# Editing a nanobody against a nucleoside triphosphate pyrophosphatase

The target, a nucleoside triphosphate pyrophosphatase from unclassified Candidatus Dependentiae (possibly one domain of it): MENILYLGSKSQARRQLLKDAQIKFVLVGQDADESLCDLCETLCETVSKIALYKMEHVVLPDGHHEGEICFVLTADTLTQNRDGSLSGKPTDRAHAISMIKSARAGAVVGTAFCLDKKIFRAGKWTLERRIEKYVDASYELDIQDEWIDIYLEKSFGSVASGAVAIEGYGEQFLKTINGSHSAIVGLPMFELRVAMQEFGFFKF

The starting nanobody: QVQLVESGGGLVQPGRSLRLSCAASGYTISKAFLAWYRQAPGKQRELVASISGTGITFYADSVKGRFTISRDNGKNTVYLQMNSLKPEDTAVYYCNVAGKKYWGQGTQVTVSS

This is the structural model for those sequences.
């Protein structure tokens, strides 16, 4: 019987990362109101708090039997600008263009995930184990003015934190990277695989 | 209470070096965003150097190659090493922590012959 991974994220980039890694998942909703999170701390603290807050608000389907195991994944990604301010997704096209121009000088992306192993007991899911990880990377994304419209059309840039979407079409604008490529995309896949293996998710 | 206390400023001749220090209390800097800004008389305050919680640095073009930002987590202190000082570097230098949230009172640097 295959292990079930529930993904509490609607991010296209995160879904594609899991699909490319051939990790099956089921999308689930989460009712997190992220405006209730305290966002005045470090990049690491902020994305870690939001990922955990999302986990606390995931809506899971009922288990089928006593002792059933499931795995739940939530995540959050923010960009830290060179002046220290944090950026999420663009609010509109003008905002996305501003972020793209700023990214020419370099920026940091931080992604945190929360992974829960849960067991179904007495009619509810109970937490057995939790792993939280934070991973970041720095990058220079050099998208010249004449390329901006094409980039936004062909990539996930308009819905990605800091307008940075290096996967696929965006790869050709990535001047430098230091750190985790997949963390910039939306999930640190190496650290996630290690965590999932630690939970016994993979069958060999 | 978060307090940032800058020190190490002063009057120096062009070409000399200074090391600014900013000691933090009430806030742990180990993974924080840290920055130095400066403000010359009659001018707007400008970012001089920054270092992210993971060690990624940025320098204004006017100071690249001459200034180095660093941190000492054991002393809860951020530094700005300023080499090859020029008269244009004359300003009040401000320590900033947590992305413009916390500011020191400033320390004067004057570069004059």

The site centers on a target turn running from Gln80 through Arg82 and Asp83 to Ser85, with strand residues Val108, Asp136 and Ser138 nearby. The binder meets it with its three variable loops, CDR1, CDR2 and CDR3. Residues are numbered sequentially along each chain, not by an antibody scheme.

All structures and binding effects here are predicted by computation, not measured in a laboratory. Each trial edits the parent, the best binder so far.

## Trial 1: I56V and K100G

Binder Ile56 in CDR2 rests against target Val108 and Ser138, while Lys100 in CDR3 forms a salt bridge with target Asp83. With both shortened, predicted affinity decreases, and no reliable pose emerges. Lost packing or the lost charge pair could be responsible.

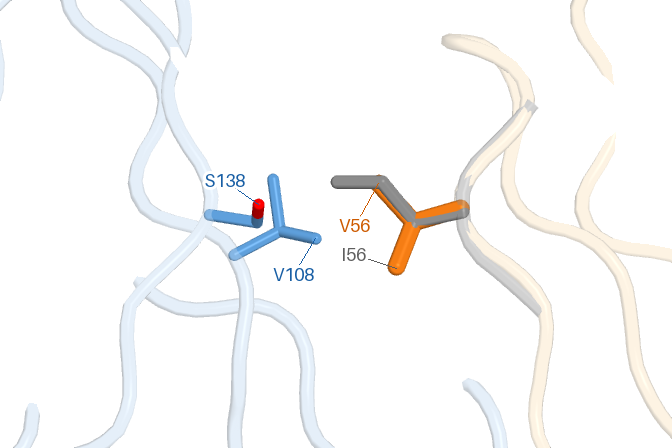
I56V laid onto the parent's pose near Val108 and Ser138, with the old side chain gray, the new one orange and target residues blue. Each close-up shows one of several predicted models, with close polar atoms joined by dashes; only those that persist from model to model count as bonds in the text.

## Trial 2: F58W

Binder Phe58 in CDR2 lies against target Arg82. Tryptophan is predicted to bind better. It keeps that contact, reaches target Asn81, Ala105 and Gly106, and hydrogen-bonds to the backbone of the last two. The larger ring and its NH donor probably explain the gain. F58W is carried forward.

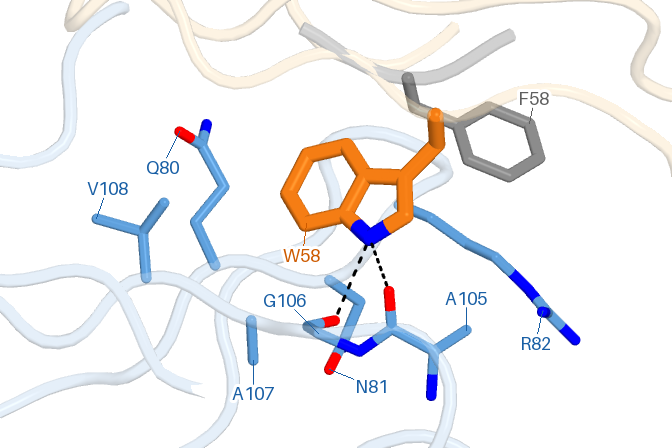
F58W among target Asn81, Arg82, Ala105 and Gly106.

## Trial 3: F33Q and I56N

Binder Phe33 in CDR1 covers target Arg82, Asp83 and Gly84, and Ile56 meets target Val108 and Ser138. Predicted affinity decreases sharply with the two amides, and the pose becomes uncertain. Losing a flat ring, a branched side chain or both may loosen the fit.

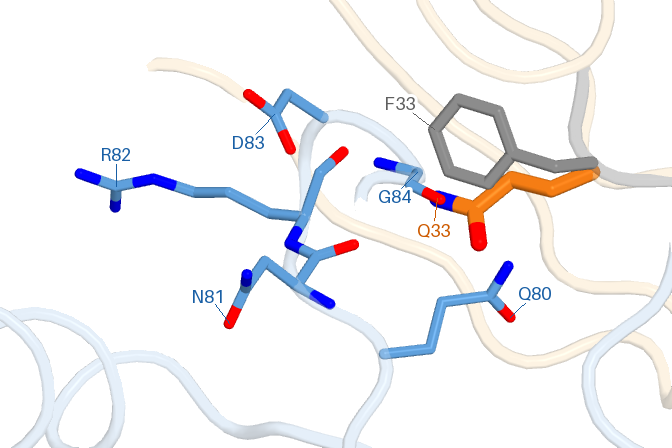
F33Q laid onto the parent's pose beside target Arg82, Asp83 and Gly84.

## Trial 4: I56F and W58R

Binder Ile56 touches target Val108 and Ser138, while Trp58 spans target Asn81, Arg82, Ala105 and Gly106. This variant is predicted to bind far worse and has no dependable pose. Arginine may be repelled by target Arg82, and phenylalanine may crowd the strands.

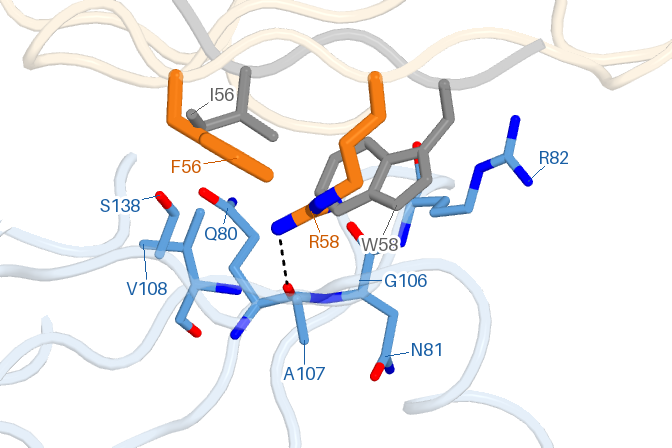
W58R and I56F near target Arg82, Val108 and Ser138.

## Trial 5: S50M, S52G and G99S

In CDR2, binder Ser50 hydrogen-bonds to the backbone of target Arg82, and Ser52 grazes target Gln80 and Val108. Gly99 in CDR3 brushes target Asp83 and Gly84. Predicted affinity decreases greatly, leaving no trustworthy pose. Methionine cannot replace the serine hydroxyl, a plausible cause, though the edits are not separated.

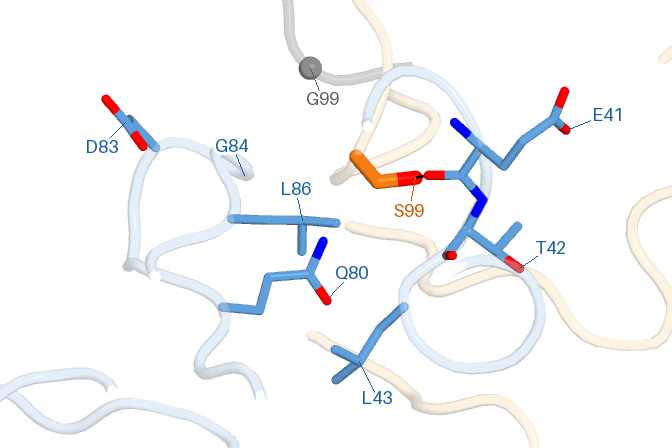
G99S near target Asp83 and Gly84.

## Trial 6: Y27H

Binder Tyr27 in CDR1 leans on target Glu41 and hydrogen-bonds to it. The histidine variant is predicted to bind worse. His27 makes no lasting contact, perhaps because it is too short to reach the carboxylate. A new hydrogen bond from binder Thr54 to target Asp136 apparently does not compensate.

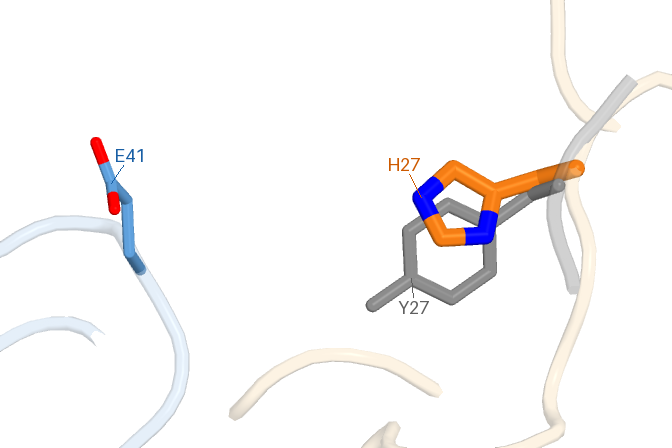
Y27H and target Glu41.

## Trial 7: F33H, I56T and G99S

Binder Phe33 covers target Arg82 through Gly84, Ile56 meets target Val108 and Ser138, and Gly99 skims target Asp83 and Gly84. Predicted affinity increases.

His33 sits against target Gln80, Asp83 and Gly84 and hydrogen-bonds to the backbone of Arg82 and Gly84. Ser99 contacts target Gly84 and bonds to the backbone of Gly84 and Ser85. Thr56, branched like isoleucine, keeps the old packing. Turns often expose unpaired backbone groups, which may be why these polar side chains suit the site. No edit can take sole credit, but G99S alone evidently need not cause a loss like that of trial 5. All three are carried forward.

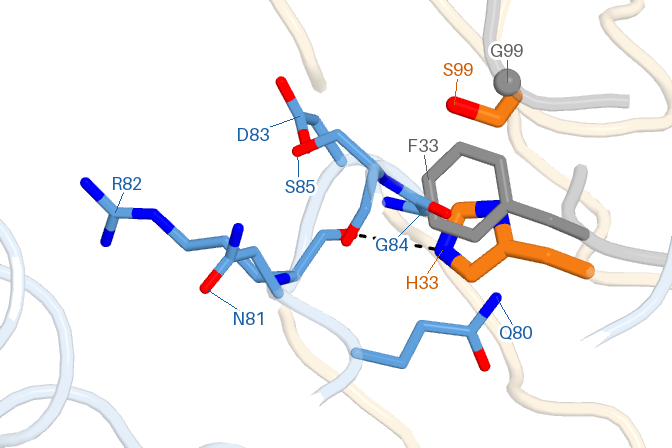
F33H and G99S along target Gln80 through Ser85.

## Trial 8: T28S

Binder Thr28 in CDR1 has no persistent target contact. Predicted affinity is essentially unchanged. Serine makes no steady contact either, so the missing methyl probably matters little. The parent keeps threonine.

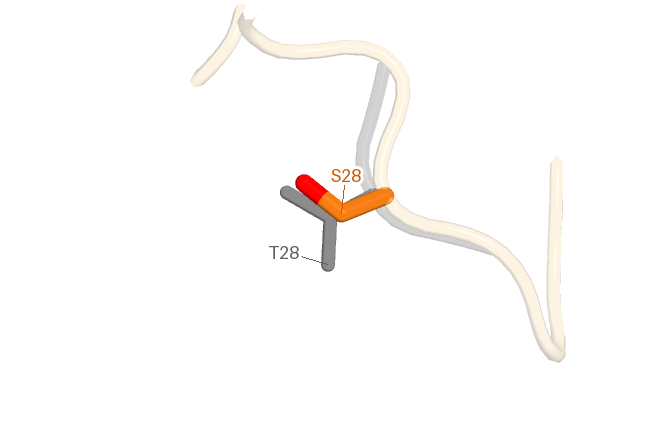
T28S, with no target residue close enough to draw.

## Trial 9: S50I

Binder Ser50 hydrogen-bonds to the backbone of target Arg82. Isoleucine is predicted to bind far worse, with no well-defined pose. This lone edit shows that position 50 is sensitive. The likely problem is a lost hydroxyl, added bulk against the turn, or both, which also fits the methionine of trial 5.

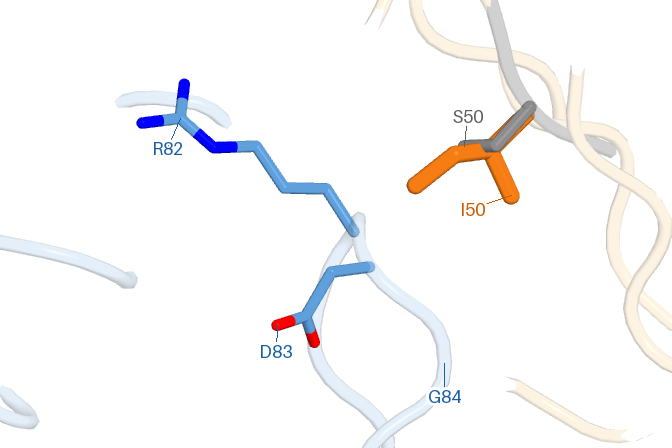
S50I laid onto the parent's pose beside target Arg82, Asp83 and Gly84.

## Trial 10: Y27F, S52G and T56D

Binder Tyr27 hydrogen-bonds to target Glu41, Ser52 grazes target Gln80 and Val108, and Thr56 rests on target Val108 and Ser138. A large decrease in predicted affinity follows, and the pose is unresolved. Two hydroxyls disappear at 27 and 52, and a charge arrives beside the target's nonpolar valine. Any of these could contribute.

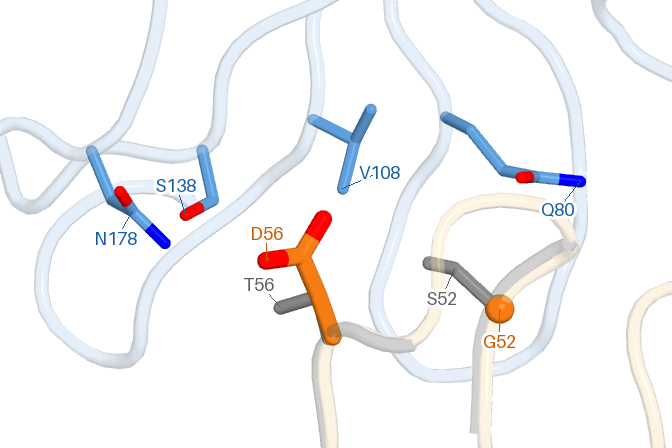
T56D and S52G laid onto the parent's pose near target Gln80, Val108 and Ser138.

## Trial 11: K31H, S52L and S99Q

Binder Lys31 in CDR1 brushes target Thr42, Ser52 skims target Gln80 and Val108, and Ser99 bonds to the backbone of target Gly84 and Ser85. The variant is predicted to bind much worse and cannot be placed reliably. Leucine and glutamine may need more room than the serines leave.

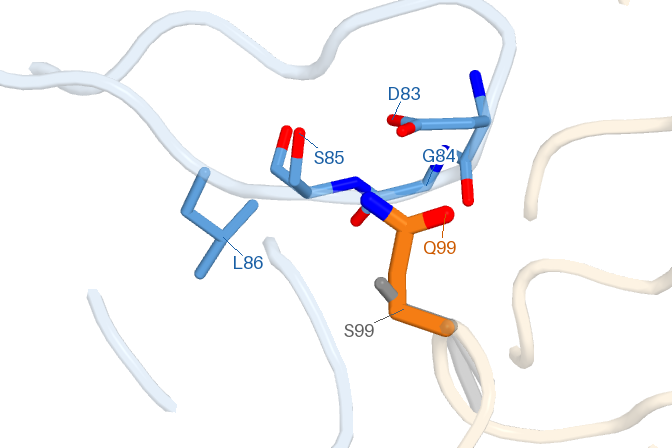
S99Q laid onto the parent's pose along target Asp83 through Leu86.

## Trial 12: T54G and A98N

Binder Thr54 in CDR2 contacts and hydrogen-bonds to target Asp136, while Ala98 in CDR3 just reaches target Glu41. Predicted affinity increases greatly.

Gly54 only grazes target Asp136, and Asn98 only grazes target Thr42. Binder Ser99 trades its backbone bond to target Gly84 for one to Asp83, and binder Lys100 loses its packing and salt bridge with Asp83. These contacts do not explain the gain. Glycine may let CDR2 bend more comfortably, or asparagine may reshape CDR3. Both edits are carried forward.

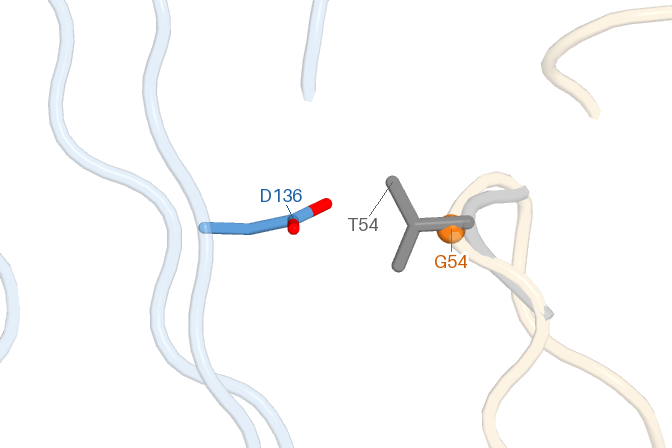
T54G beside target Asp136.

## Trial 13: W58D

In this parent, binder Trp58 packs only against target Arg82. With aspartate, predicted affinity decreases steeply, and no credible pose remains. Although aspartate could pair with arginine, a broad aromatic face seems to matter more here than opposite charge.

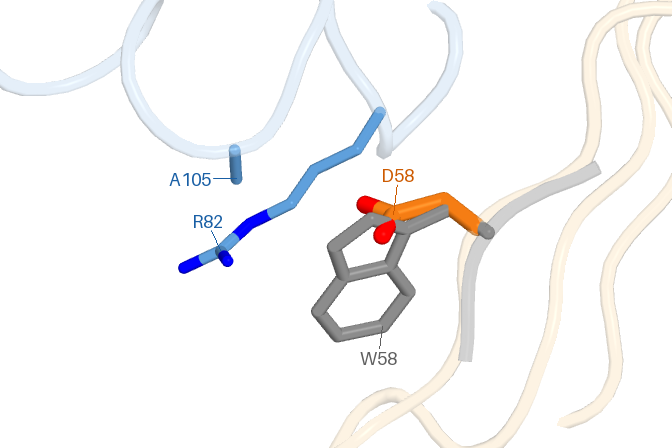
W58D laid onto the parent's pose near target Arg82 and Ala105.

## Trial 14: Y27W and K100R

Binder Tyr27 now only brushes target Thr42, as Lys100 does target Asp83. The pair is predicted to bind far worse, without a settled pose. Such light contacts do not account for the loss, though larger side chains might disturb the loops.

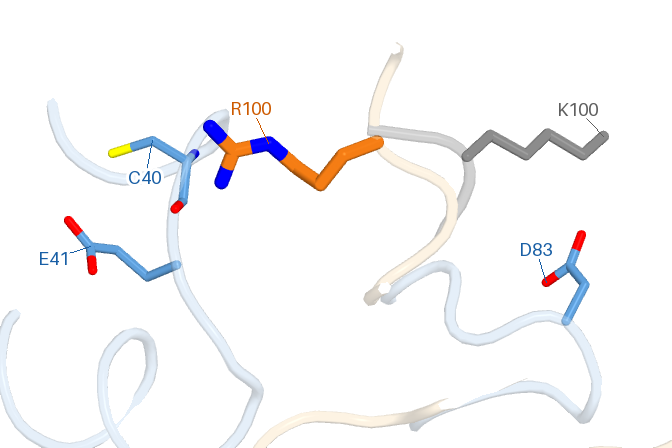
K100R laid onto the parent's pose near target Cys40, Glu41 and Asp83.

## Trial 15: Y27F, G54P and K101M

Binder Tyr27 skims target Thr42, Gly54 skims target Asp136, and Lys101 in CDR3 has no regular partner. Predicted affinity decreases markedly, and the pose is doubtful. Proline restricts the backbone where glycine frees it, making G54P a suspect, but the other edits may share the cost.

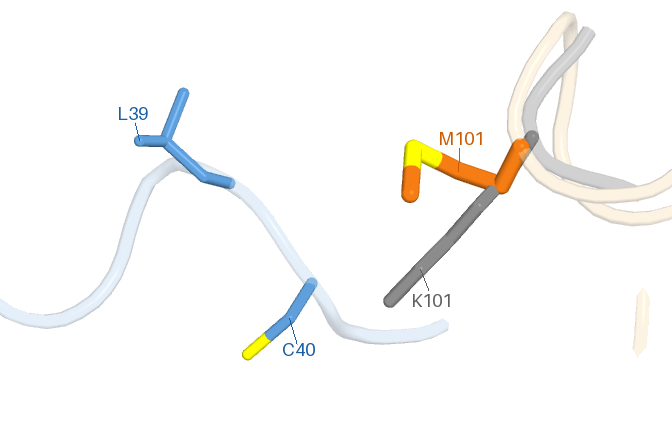
K101M laid onto the parent's pose near target Leu39 and Cys40.

## Trial 16: Y27V, T56V and N98W

Binder Tyr27 and Asn98 both lightly touch target Thr42, while Thr56 sits on target Val108 and Ser138. This combination is predicted to bind much worse and yields no convincing pose. Valine preserves threonine's shape, so the lost ring at 27 or added bulk at 98 may matter more.

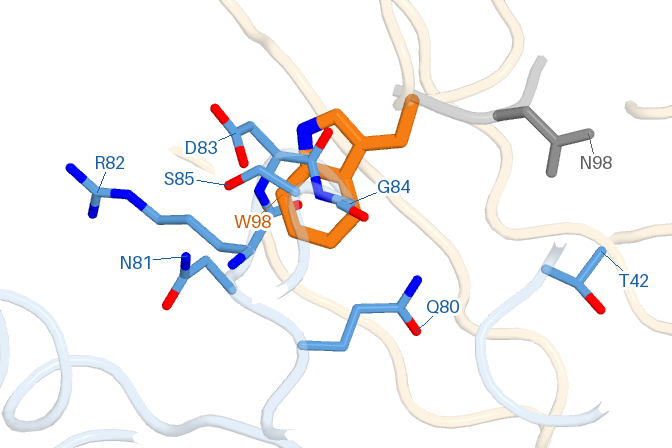
N98W laid onto the parent's pose near target Thr42 and Gln80 through Ser85.

## Trial 17: K31S

Binder Lys31 makes glancing contact with target Thr42. Serine is predicted to bind about as well. It keeps the same light touch, suggesting that lysine's length and charge contribute little. The parent is retained.

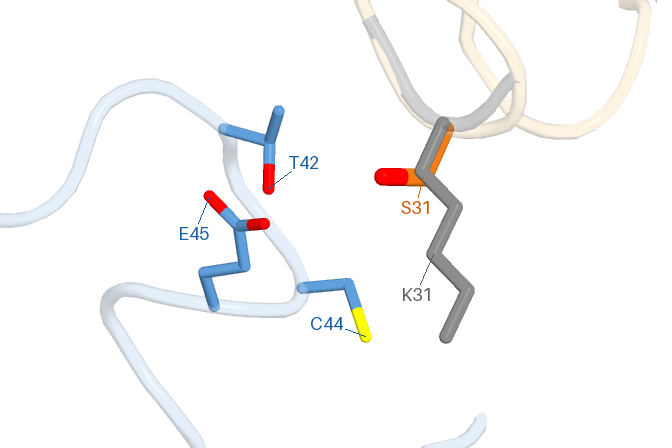
K31S near target Thr42, Cys44 and Glu45.

## Trial 18: K31R, S50N and S52T

Binder Lys31 brushes target Thr42, Ser50 bonds to the backbone of target Arg82, and Ser52 grazes target Gln80 and Val108. Predicted affinity decreases sharply, and the pose is unreliable. Given trial 9, S50N is the leading suspect: even a polar replacement may be too large, though it is not tested alone.

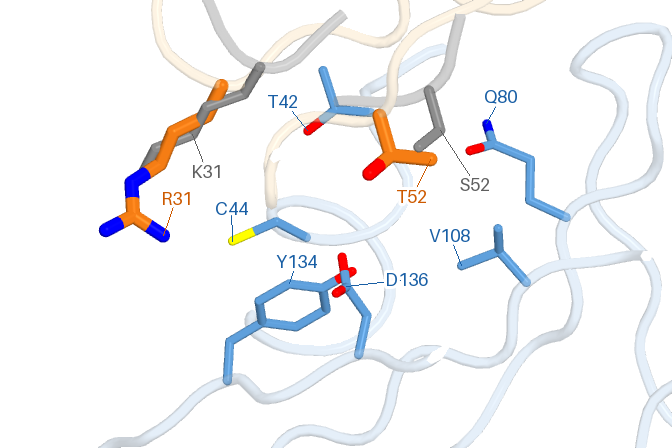
S52T and K31R near target Thr42, Gln80 and Val108.

## What this target wants from a binder

The best design comes from trial 12 and carries F33H, T54G, I56T, F58W, A98N and G99S: QVQLVESGGGLVQPGRSLRLSCAASGYTISKAHLAWYRQAPGKQRELVASISGGGTTWYADSVKGRFTISRDNGKNTVYLQMNSLKPEDTAVYYCNVNSKKYWGQGTQVTVSS

It is predicted to bind far better than the start, with a confidently modelled interface.

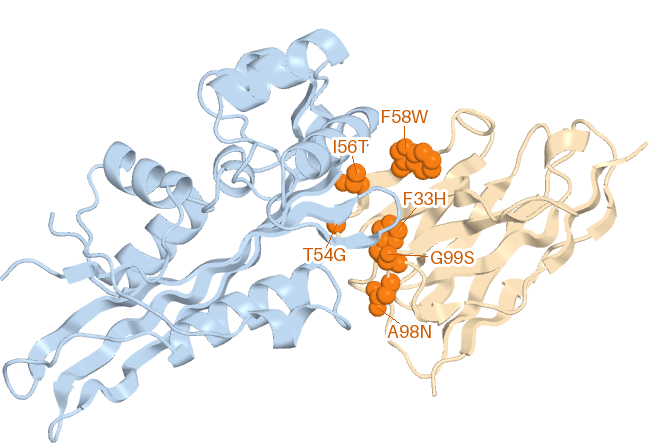
The final complex, with the target pale blue, the binder pale orange and side chains that differ from the start as orange spheres.

The predictions favor compact polar side chains that hydrogen-bond to the backbone of the target's Arg82–Ser85 turn: binder His33, Ser50 and Ser99. Packing surrounds these bonds. Binder Trp58 lays an aromatic face on target Arg82, framework Leu47 contacts target Arg82 and Asp83, and the small, branched Thr56 fits against target Val108 and Ser138. Gly54 and Asn98 are favored as a pair, and the binder's salt bridge to target Asp83 appears dispensable.

The predictions argue against larger residues at binder position 50, charged residues at 58 and replacing Tyr27. Enlarging 52 or 99, or putting bulk or charge at 56, also looks unfavorable, though only from combined edits. Positions 28 and 31 tolerate serine with no predicted gain.